# Side-chain replacements in a minibinder against a YolD-like protein

The target was a YolD-like family protein from an Acholeplasmataceae bacterium.

Target sequence: MPSKERRGKWQAFDALEGFKHSLKEAESERERIPRPTLLPDKIEEMNRIMQNALAEEKTLKITYYRDGYLNKAEGKIEKFDPAVNKIKIRGVGIKLRDIIDIEE

Starting binder sequence: ELEREISREAKKLYSKFEKLFARFMKKLKAGAGAAKKKKRLKKLIKANMLAFAFLMVREPDAKDREKLKKKRFKRFKEELEEEEEEEEEEEED

In silico complex, binder last:
């Protein structure tokens, strides 16, 4: 049972070389991507930002993954629906698991 | 499947959050600022429920989800006690 130390992750170097190409591709057409993998520290950071924003009614910029694409929503959290684990921002329902980035 | 399992677990925990919250609300007496205190406490429970759900939906291991439930519920209790202390401070002379 593999548990932890897989081979070293591919390094940022692959991402760096890909950035030049993705800049052009982003202007041309959207490509499907796999669901991003998030580090635990990133998840905890997003959790803190979201908690604070809900308590203080702050506007958030949320990036979320859906069907192979990244999408963005900006606004205050209007609702949290625990039955389906979604939040609502400006009428858009977003699954919590699909959130990959949060900024204030 | 995993998503449904997590949702069922979350519903049970939300019920525990609400019961604890109701007990604290019974301690809160009518008075100056009671409406503000009530509003703040309602925000607190929503924020804790959201924070809990956010972590839970990303944790596939049932044992680790159980640890998260215990830890977050304990923290919620502590935050309610801290809110009582902050309310006392906001009632400045």
């Amino acid at each position: 049972m593999p548990s932890k130390e897989r081979r070293g992750k591919w390094q940022a170097f692959d991402a760096l070389e890909g950035f030049k190409h993705s800049l052009k591709e982003a202007e041309s057409e959207r490509e499907r991507i796999p669901r991003p993998t998030l580090l635990p520290d990133k998840i905890e950071e997003m959790n803190r930002i979201m908690q604070n924003a809900l308590a203080e009614e702050k506007t958030l910029k949320i990036t979320y993954y859906r069907d192979g694409y990244l999408n963005k929503a900006e606004g205050k959290i209007e609702k949290f629906d625990p039955a389906v684990n979604k939040i609502k921002i400006r009428g858009v329902g977003i699954k919590l698991r699909d959130i990959i980035d949060i900024e204030e | 499947e995993l998503e449904r399992e997590i949702s069922r677990e979350a519903k049970k925990l939300y019920s525990k959050f609400e019961k604890l919250f109701a007990r604290f609300m019974k301690k809160l007496k009518a008075g100056a600022g009671a409406a503000k205190k009530k509003k703040r406490l309602k925000k607190l429970i929503k924020a804790n429920m959201l924070a809990f759900a956010f972590l839970m939906v990303r944790e596939p291991d049932a044992k680790d989800r159980e640890k998260l439930k215990k830890k977050r519920f304990k923290r919620f209790k502590e935050e309610l006690e801290e809110e009582e202390e902050e309310e006392e401070e906001e009632e400045e002379d």

All structures were modelled, and whether a replacement helped, hurt or maintained binding was computed rather than measured.

## Arg58Glu

The calculation disfavored Arg58Glu, in the binder's second helix. Arginine had rested against target Ile43 and Arg97 and formed hydrogen bonds to the backbone of target Leu96 and Ile99. Glutamate retained only the Ile43 contact. A short, negative side chain was probably a poor substitute for one that could donate hydrogen bonds to backbone carbonyls. The starting design remained the current lead.

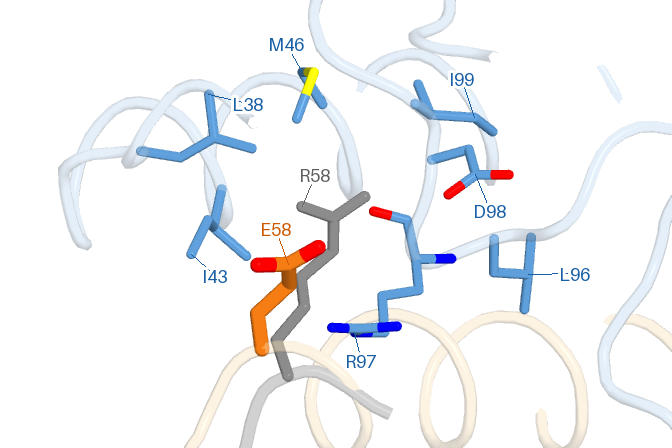
Arg58Glu near target Ile43, Leu96, Arg97 and Ile99, with the old side chain gray, the new one orange and target residues blue. Each close-up shows one of several predicted models, with close polar atoms joined by dashes; a bond that most other predictions lack is treated as absent in the text.

## Glu3Pro

Glu3Pro, at the start of the binder's first helix, was neither favored nor disfavored. Glutamate had formed a salt bridge with target Lys95, whereas proline made no lasting contact. The bridge apparently contributed little, and proline is often tolerated in a helix's first turn. The current lead was kept.

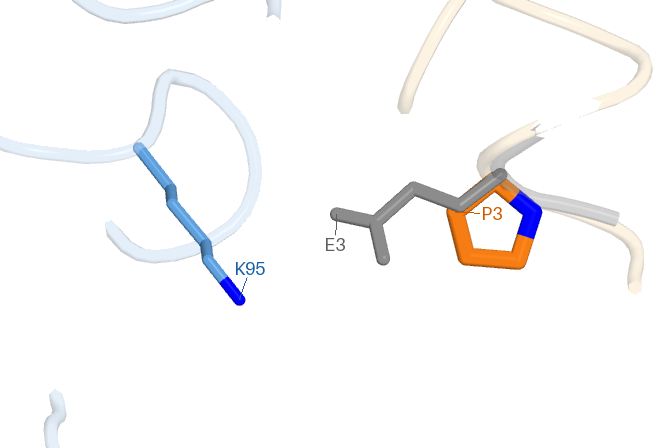
Glu3Pro beside target Lys95.

## Arg58Leu

Replacing binder Arg58 with leucine was disfavored. Leucine still lay against target Ile43 and Arg97 and also reached Leu38, but its side chain could not hydrogen-bond to the target backbone. Binder Phe54 lost its contact with target Ile43 as well. Extra nonpolar contact seemed unable to make up for arginine's polar tip.

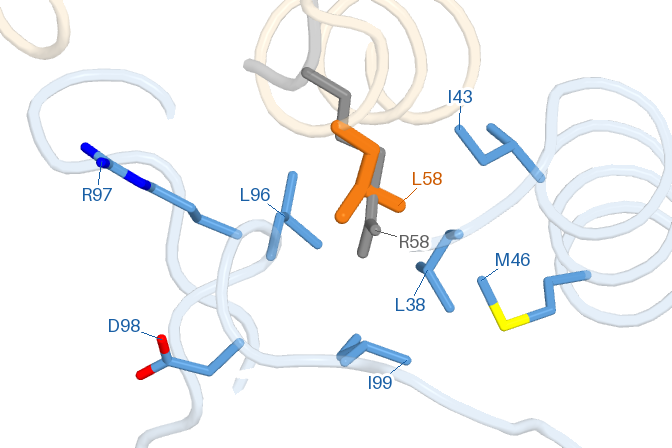
Arg58Leu among target Leu38, Ile43, Leu96, Arg97 and Ile99.

## Glu3Leu and Tyr14Asp

This candidate combined Glu3Leu and Tyr14Asp in the binder's first helix, and the calculation disfavored it. The salt bridge to target Lys95 disappeared, as did tyrosine's contact with target Pro82. Elsewhere, binder Lys71 gained a salt bridge to target Glu44, while binder Arg58 lost its hydrogen bond to the backbone of target Leu96.

Since losing the Lys95 bridge had been harmless with proline, suspicion fell more on the aspartate, but neither replacement was tested alone.

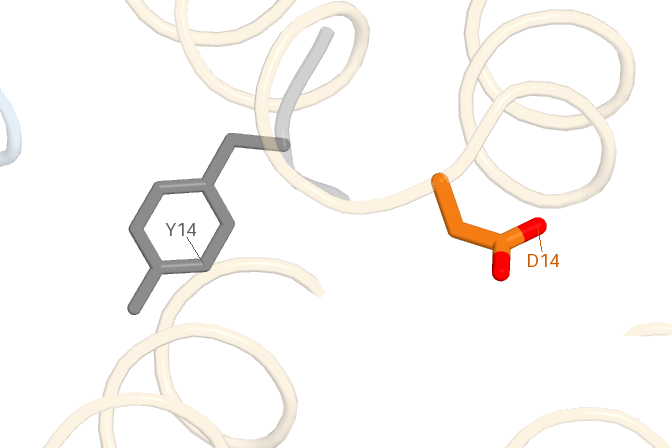
Tyr14Asp, with the old binder superimposed on the new pose and no target residue near enough to draw.

## Tyr14His and Arg72Gly

Tyr14His, paired with Arg72Gly in the binder's third helix, came out level with the current lead and was not adopted. Histidine did not maintain the contact with target Pro82, and glycine gave up arginine's faint contacts with target Asn47 and Gln51. Neither set of contacts appeared essential in this design.

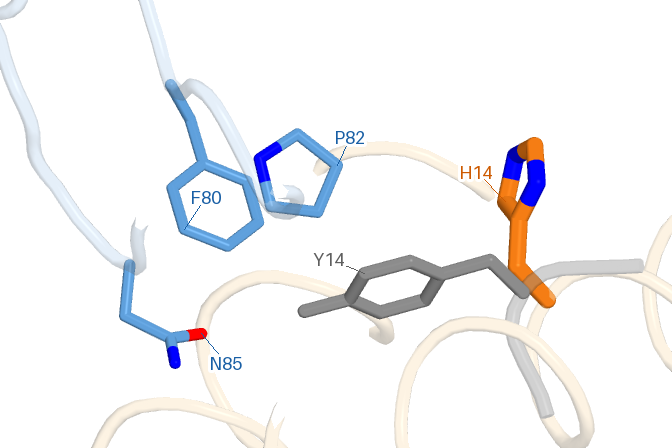
Tyr14His near target Phe80, Pro82 and Asn85.

## Leu55Val

The calculation was indifferent to Leu55Val in the binder's second helix. Leucine had leaned on target Asn47, which the shorter valine only grazed. Meanwhile, the backbone of binder Ala51 gained a hydrogen bond to that asparagine, and binder Phe54 reached target Ile102. These gains may have offset the loss, and leucine stayed.

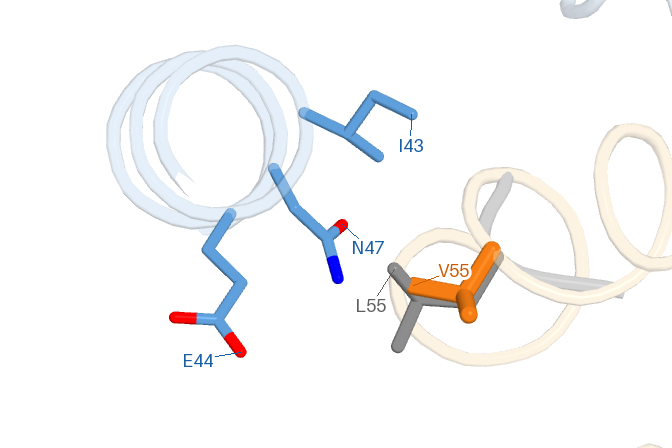
Leu55Val near target Ile43, Glu44 and Asn47.

## Val57Leu

Val57Leu also left predicted binding essentially unchanged. Valine, on the binder's second helix, had touched target Asn85, Leu96 and Arg97. Leucine kept Asn85 and Leu96 but lost Arg97. The site seemed to accept a larger aliphatic group without rewarding it, so the current lead stood.

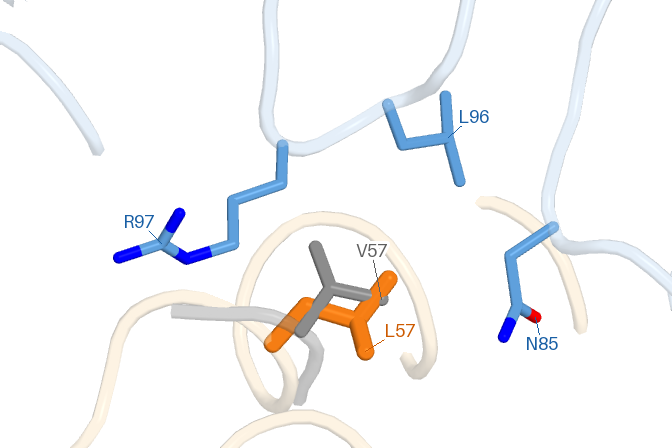
Val57Leu against target Asn85, Leu96 and Arg97.

## Arg58Tyr

Tyrosine in place of binder Arg58 was disfavored by the calculation. Its ring contacted target Leu38, Ile43 and Arg97, and it hydrogen-bonded to the backbone of target Arg97 and Ile99, although the bond to Leu96 was gone. Binder Ala47 also gained contact with target Leu54.

The new contacts looked respectable and did not readily explain the result. Glutamate, leucine and tyrosine all lacked both arginine's positive charge and its bond to Leu96, suggesting that one or both mattered.

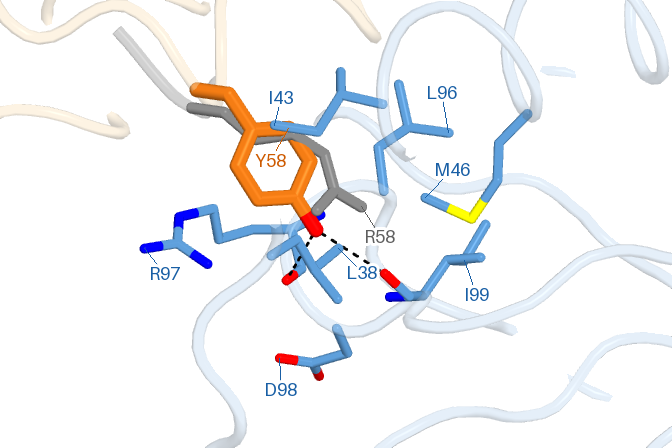
Arg58Tyr among target Leu38, Ile43, Leu96, Arg97 and Ile99.

## Tyr14Trp

With Tyr14Trp, the calculation showed no preference. The binder's new tryptophan lay against target Pro82, just as tyrosine had. Aromatic rings often stack well on proline, but the larger ring found no additional partner and was not carried forward.

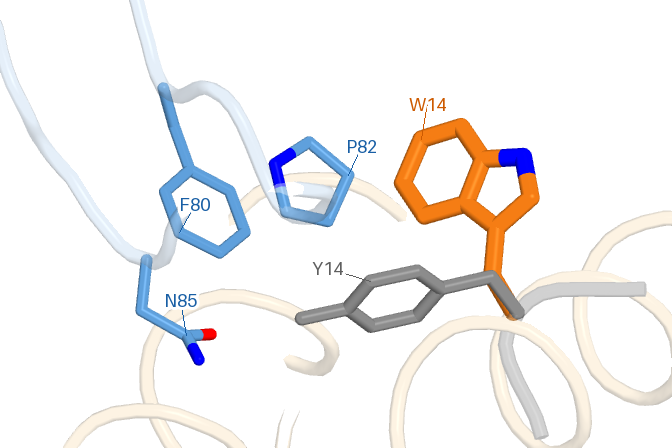
Tyr14Trp near target Phe80, Pro82 and Asn85.

## Leu50Tyr

Leu50Tyr, in the middle of the binder's second helix, was disfavored. Leucine had nestled among target Met50, Leu54, Phe80 and Leu96. Tyrosine retained Leu54 and Phe80 and reached Ile87, but lost Met50 and Leu96. This hydrophobic pocket probably suited a compact, branched side chain better than a long, flat ring ending in a hydroxyl.

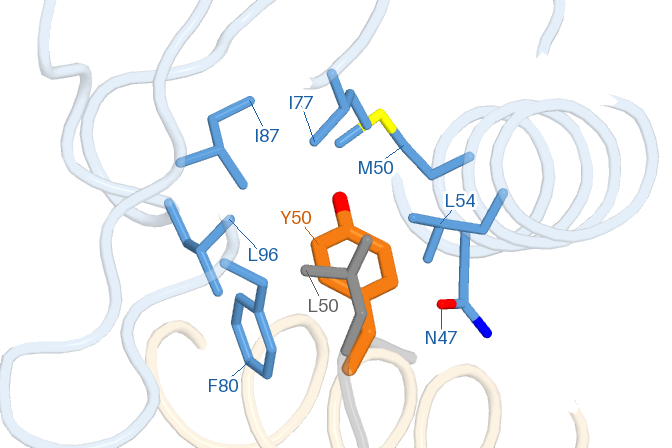
Leu50Tyr among target Met50, Leu54, Phe80, Ile87 and Leu96.

## Tyr14Phe

Tyr14Phe was neutral in the calculation, and the binder kept its tyrosine. Phenylalanine, which lacks the hydroxyl, made no persistent contact with target Pro82. As with histidine, that contact appeared dispensable. Every aromatic residue tried here had been tolerated, whether or not it reached the proline.

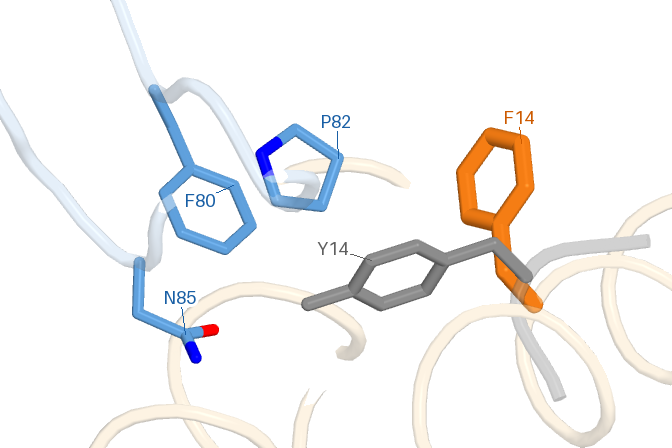
Tyr14Phe near target Phe80, Pro82 and Asn85.

## Ile6Tyr

No advantage or penalty emerged for Ile6Tyr in the binder's first helix. Isoleucine had made no regular contact with the target, and tyrosine merely brushed target Asn85. So marginal a contact probably buried too little surface to matter.

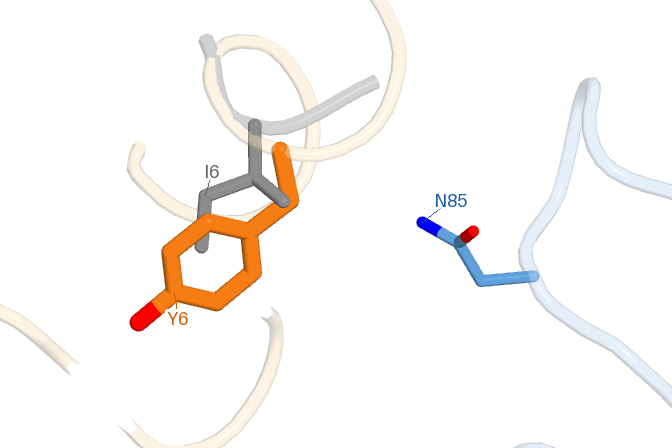
Ile6Tyr near target Asn85.

## Ala51Leu and Val57Gln

Together, Ala51Leu and Val57Gln in the binder's second helix were neither favored nor disfavored. Alanine had touched only target Gln51. Leucine added target Met50 and Leu54, along with a hydrogen bond from its backbone to target Asn47. Glutamine kept target Asn85 and Arg97 but lost the hydrophobic Leu96, while binder Leu50 gained target Ile77.

A gain at one position might have cancelled a loss at the other, but the pair could not be disentangled. Neither replacement was retained.

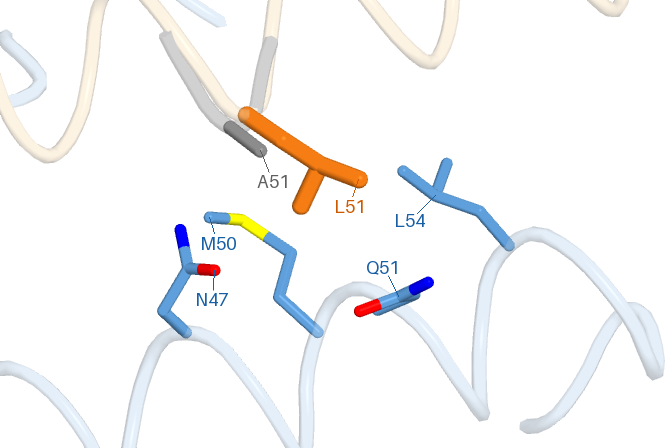
Ala51Leu near target Asn47, Met50, Gln51 and Leu54.

## Ile6Val

Shortening binder Ile6 to valine made no appreciable difference to the calculation. Valine made only glancing contact with target Asn85. Binder Ser7 gained a hydrogen bond to the backbone of target Ala83, and binder Tyr14 lost touch with target Pro82. With larger and smaller side chains both neutral, position 6 looked peripheral, and the starting design was still the current lead.

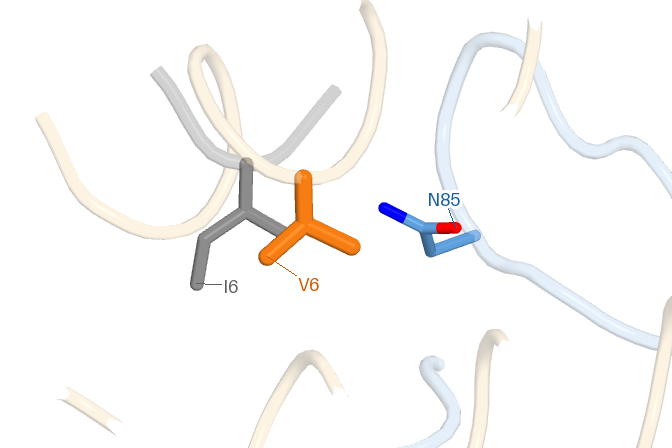
Ile6Val near target Asn85.

## Lys43Arg

The calculation favored Lys43Arg in the binder's second helix. Lysine had formed a salt bridge with target Glu57. Arginine preserved it, lay against that glutamate and added a hydrogen bond to the backbone of target Ala55. One helical turn away, binder Ala47 gained contact with target Leu54 and Ala55.

Arginine's broad guanidinium group can serve a carboxylate and a backbone carbonyl at once, which plausibly seated this part of the helix more closely. This candidate became the current lead.

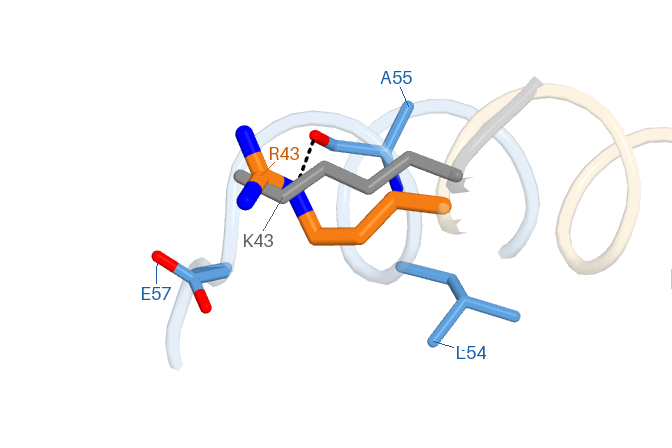
Lys43Arg near target Leu54, Ala55 and Glu57.

## Ala10Lys

Ala10Lys, in the binder's first helix, was favored over the current lead containing Arg43. Alanine had made no sustained target contact, whereas lysine hydrogen-bonded to target Asn85 and to the backbone of target Pro82. Elsewhere, binder Arg72 gained a hydrogen bond to target Gln51, and binder Met49 lost contact with target Pro82.

The long side chain probably helped by spanning a gap and placing a donor among polar groups. Lys10 was carried forward with Arg43.

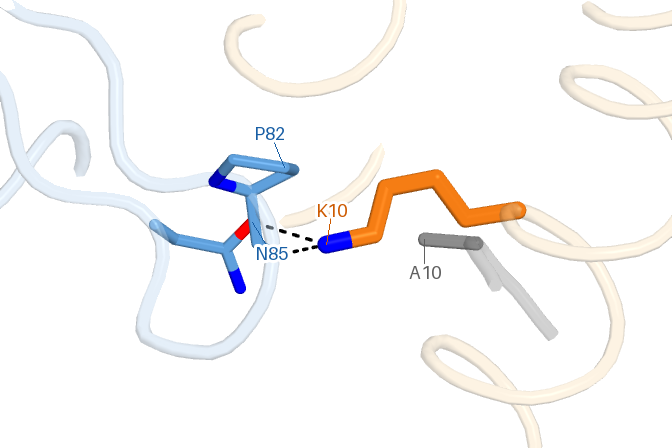
Ala10Lys near target Pro82 and Asn85.

## Asn48His and Lys71Arg

The next candidate joined Asn48His in the binder's second helix with Lys71Arg in its third, and was favored by the calculation. Histidine only skimmed target Gln51, as asparagine had. Arg71 made faint contact with target Glu44, where lysine had no stable partner.

Attraction between arginine and glutamate was conceivable, but such marginal contacts did not explain the gain, and neither replacement could be credited alone. Both entered the current lead.

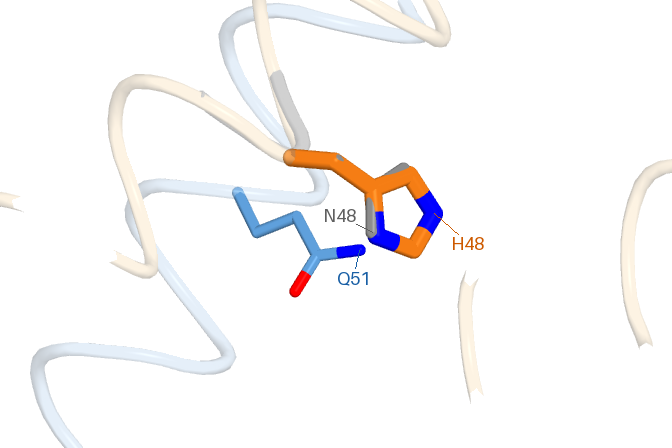
Asn48His near target Gln51.

## Lys77Glu

Lys77Glu, in the binder's third helix, was strongly disfavored. Neither lysine nor glutamate made lasting contact with the target, so the contacts offered no explanation. Reversing the charge may have disturbed the binder's own fold, perhaps through repulsion from its glutamate-rich tail, but this was speculation. Lys77 was retained.

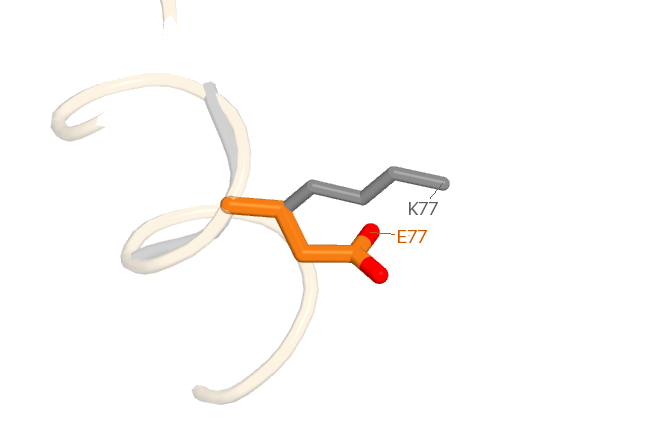
Lys77Glu, with no target residue close enough to be shown.

## The resulting design

The best design carried Ala10Lys, Lys43Arg, Asn48His and Lys71Arg. The calculation favored it over the starting design by a large margin, and its interface was predicted with confidence.

Final binder sequence: ELEREISREKKKLYSKFEKLFARFMKKLKAGAGAAKKKKRLKRLIKAHMLAFAFLMVREPDAKDREKLKKRRFKRFKEELEEEEEEEEEEEED

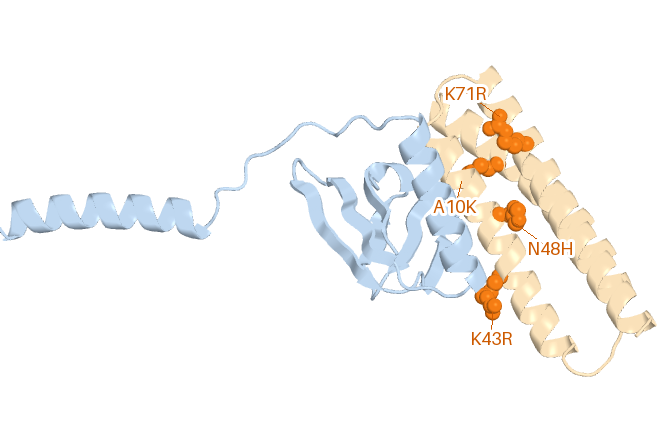
The final complex, with the target pale blue, the binder pale orange and the side chains that differ from the start shown as orange spheres.

## What the predictions favored against this target

The binder's second helix carried the hydrophobic center of the modelled interface. Its Leu50 sat among target Met50, Leu54, Phe80, Ile87 and Leu96, where leucine was preferred to tyrosine. Binder Phe54 lay against target Ile43, Met46, Asn47, Met50, Leu96 and Ile99, although its importance was never tested by replacement. Binder Ala47, Ala51, Ala53, Leu55 and Val57 surrounded this center, and the replacements tried at 51, 55 and 57 brought no net gain.

Around the center, the predictions favored long, positively charged hydrogen-bond donors that reached the target's backbone. These were binder Arg58 at target Leu96, Arg97 and Ile99, binder Arg43 at target Ala55 and the side chain of Glu57, and binder Lys10 at target Pro82 and the side chain of Asn85. Binder His48 and Arg71 were supported only as a pair. Binder positions 3 and 6 offered some freedom, and position 14 accepted a range of aromatic residues.

The changes to avoid in the binder were glutamate, leucine or tyrosine at 58, tyrosine at 50, and Leu3 combined with Asp14. The predictions weighed heavily against glutamate at 77, even though that position had no lasting contact with the target.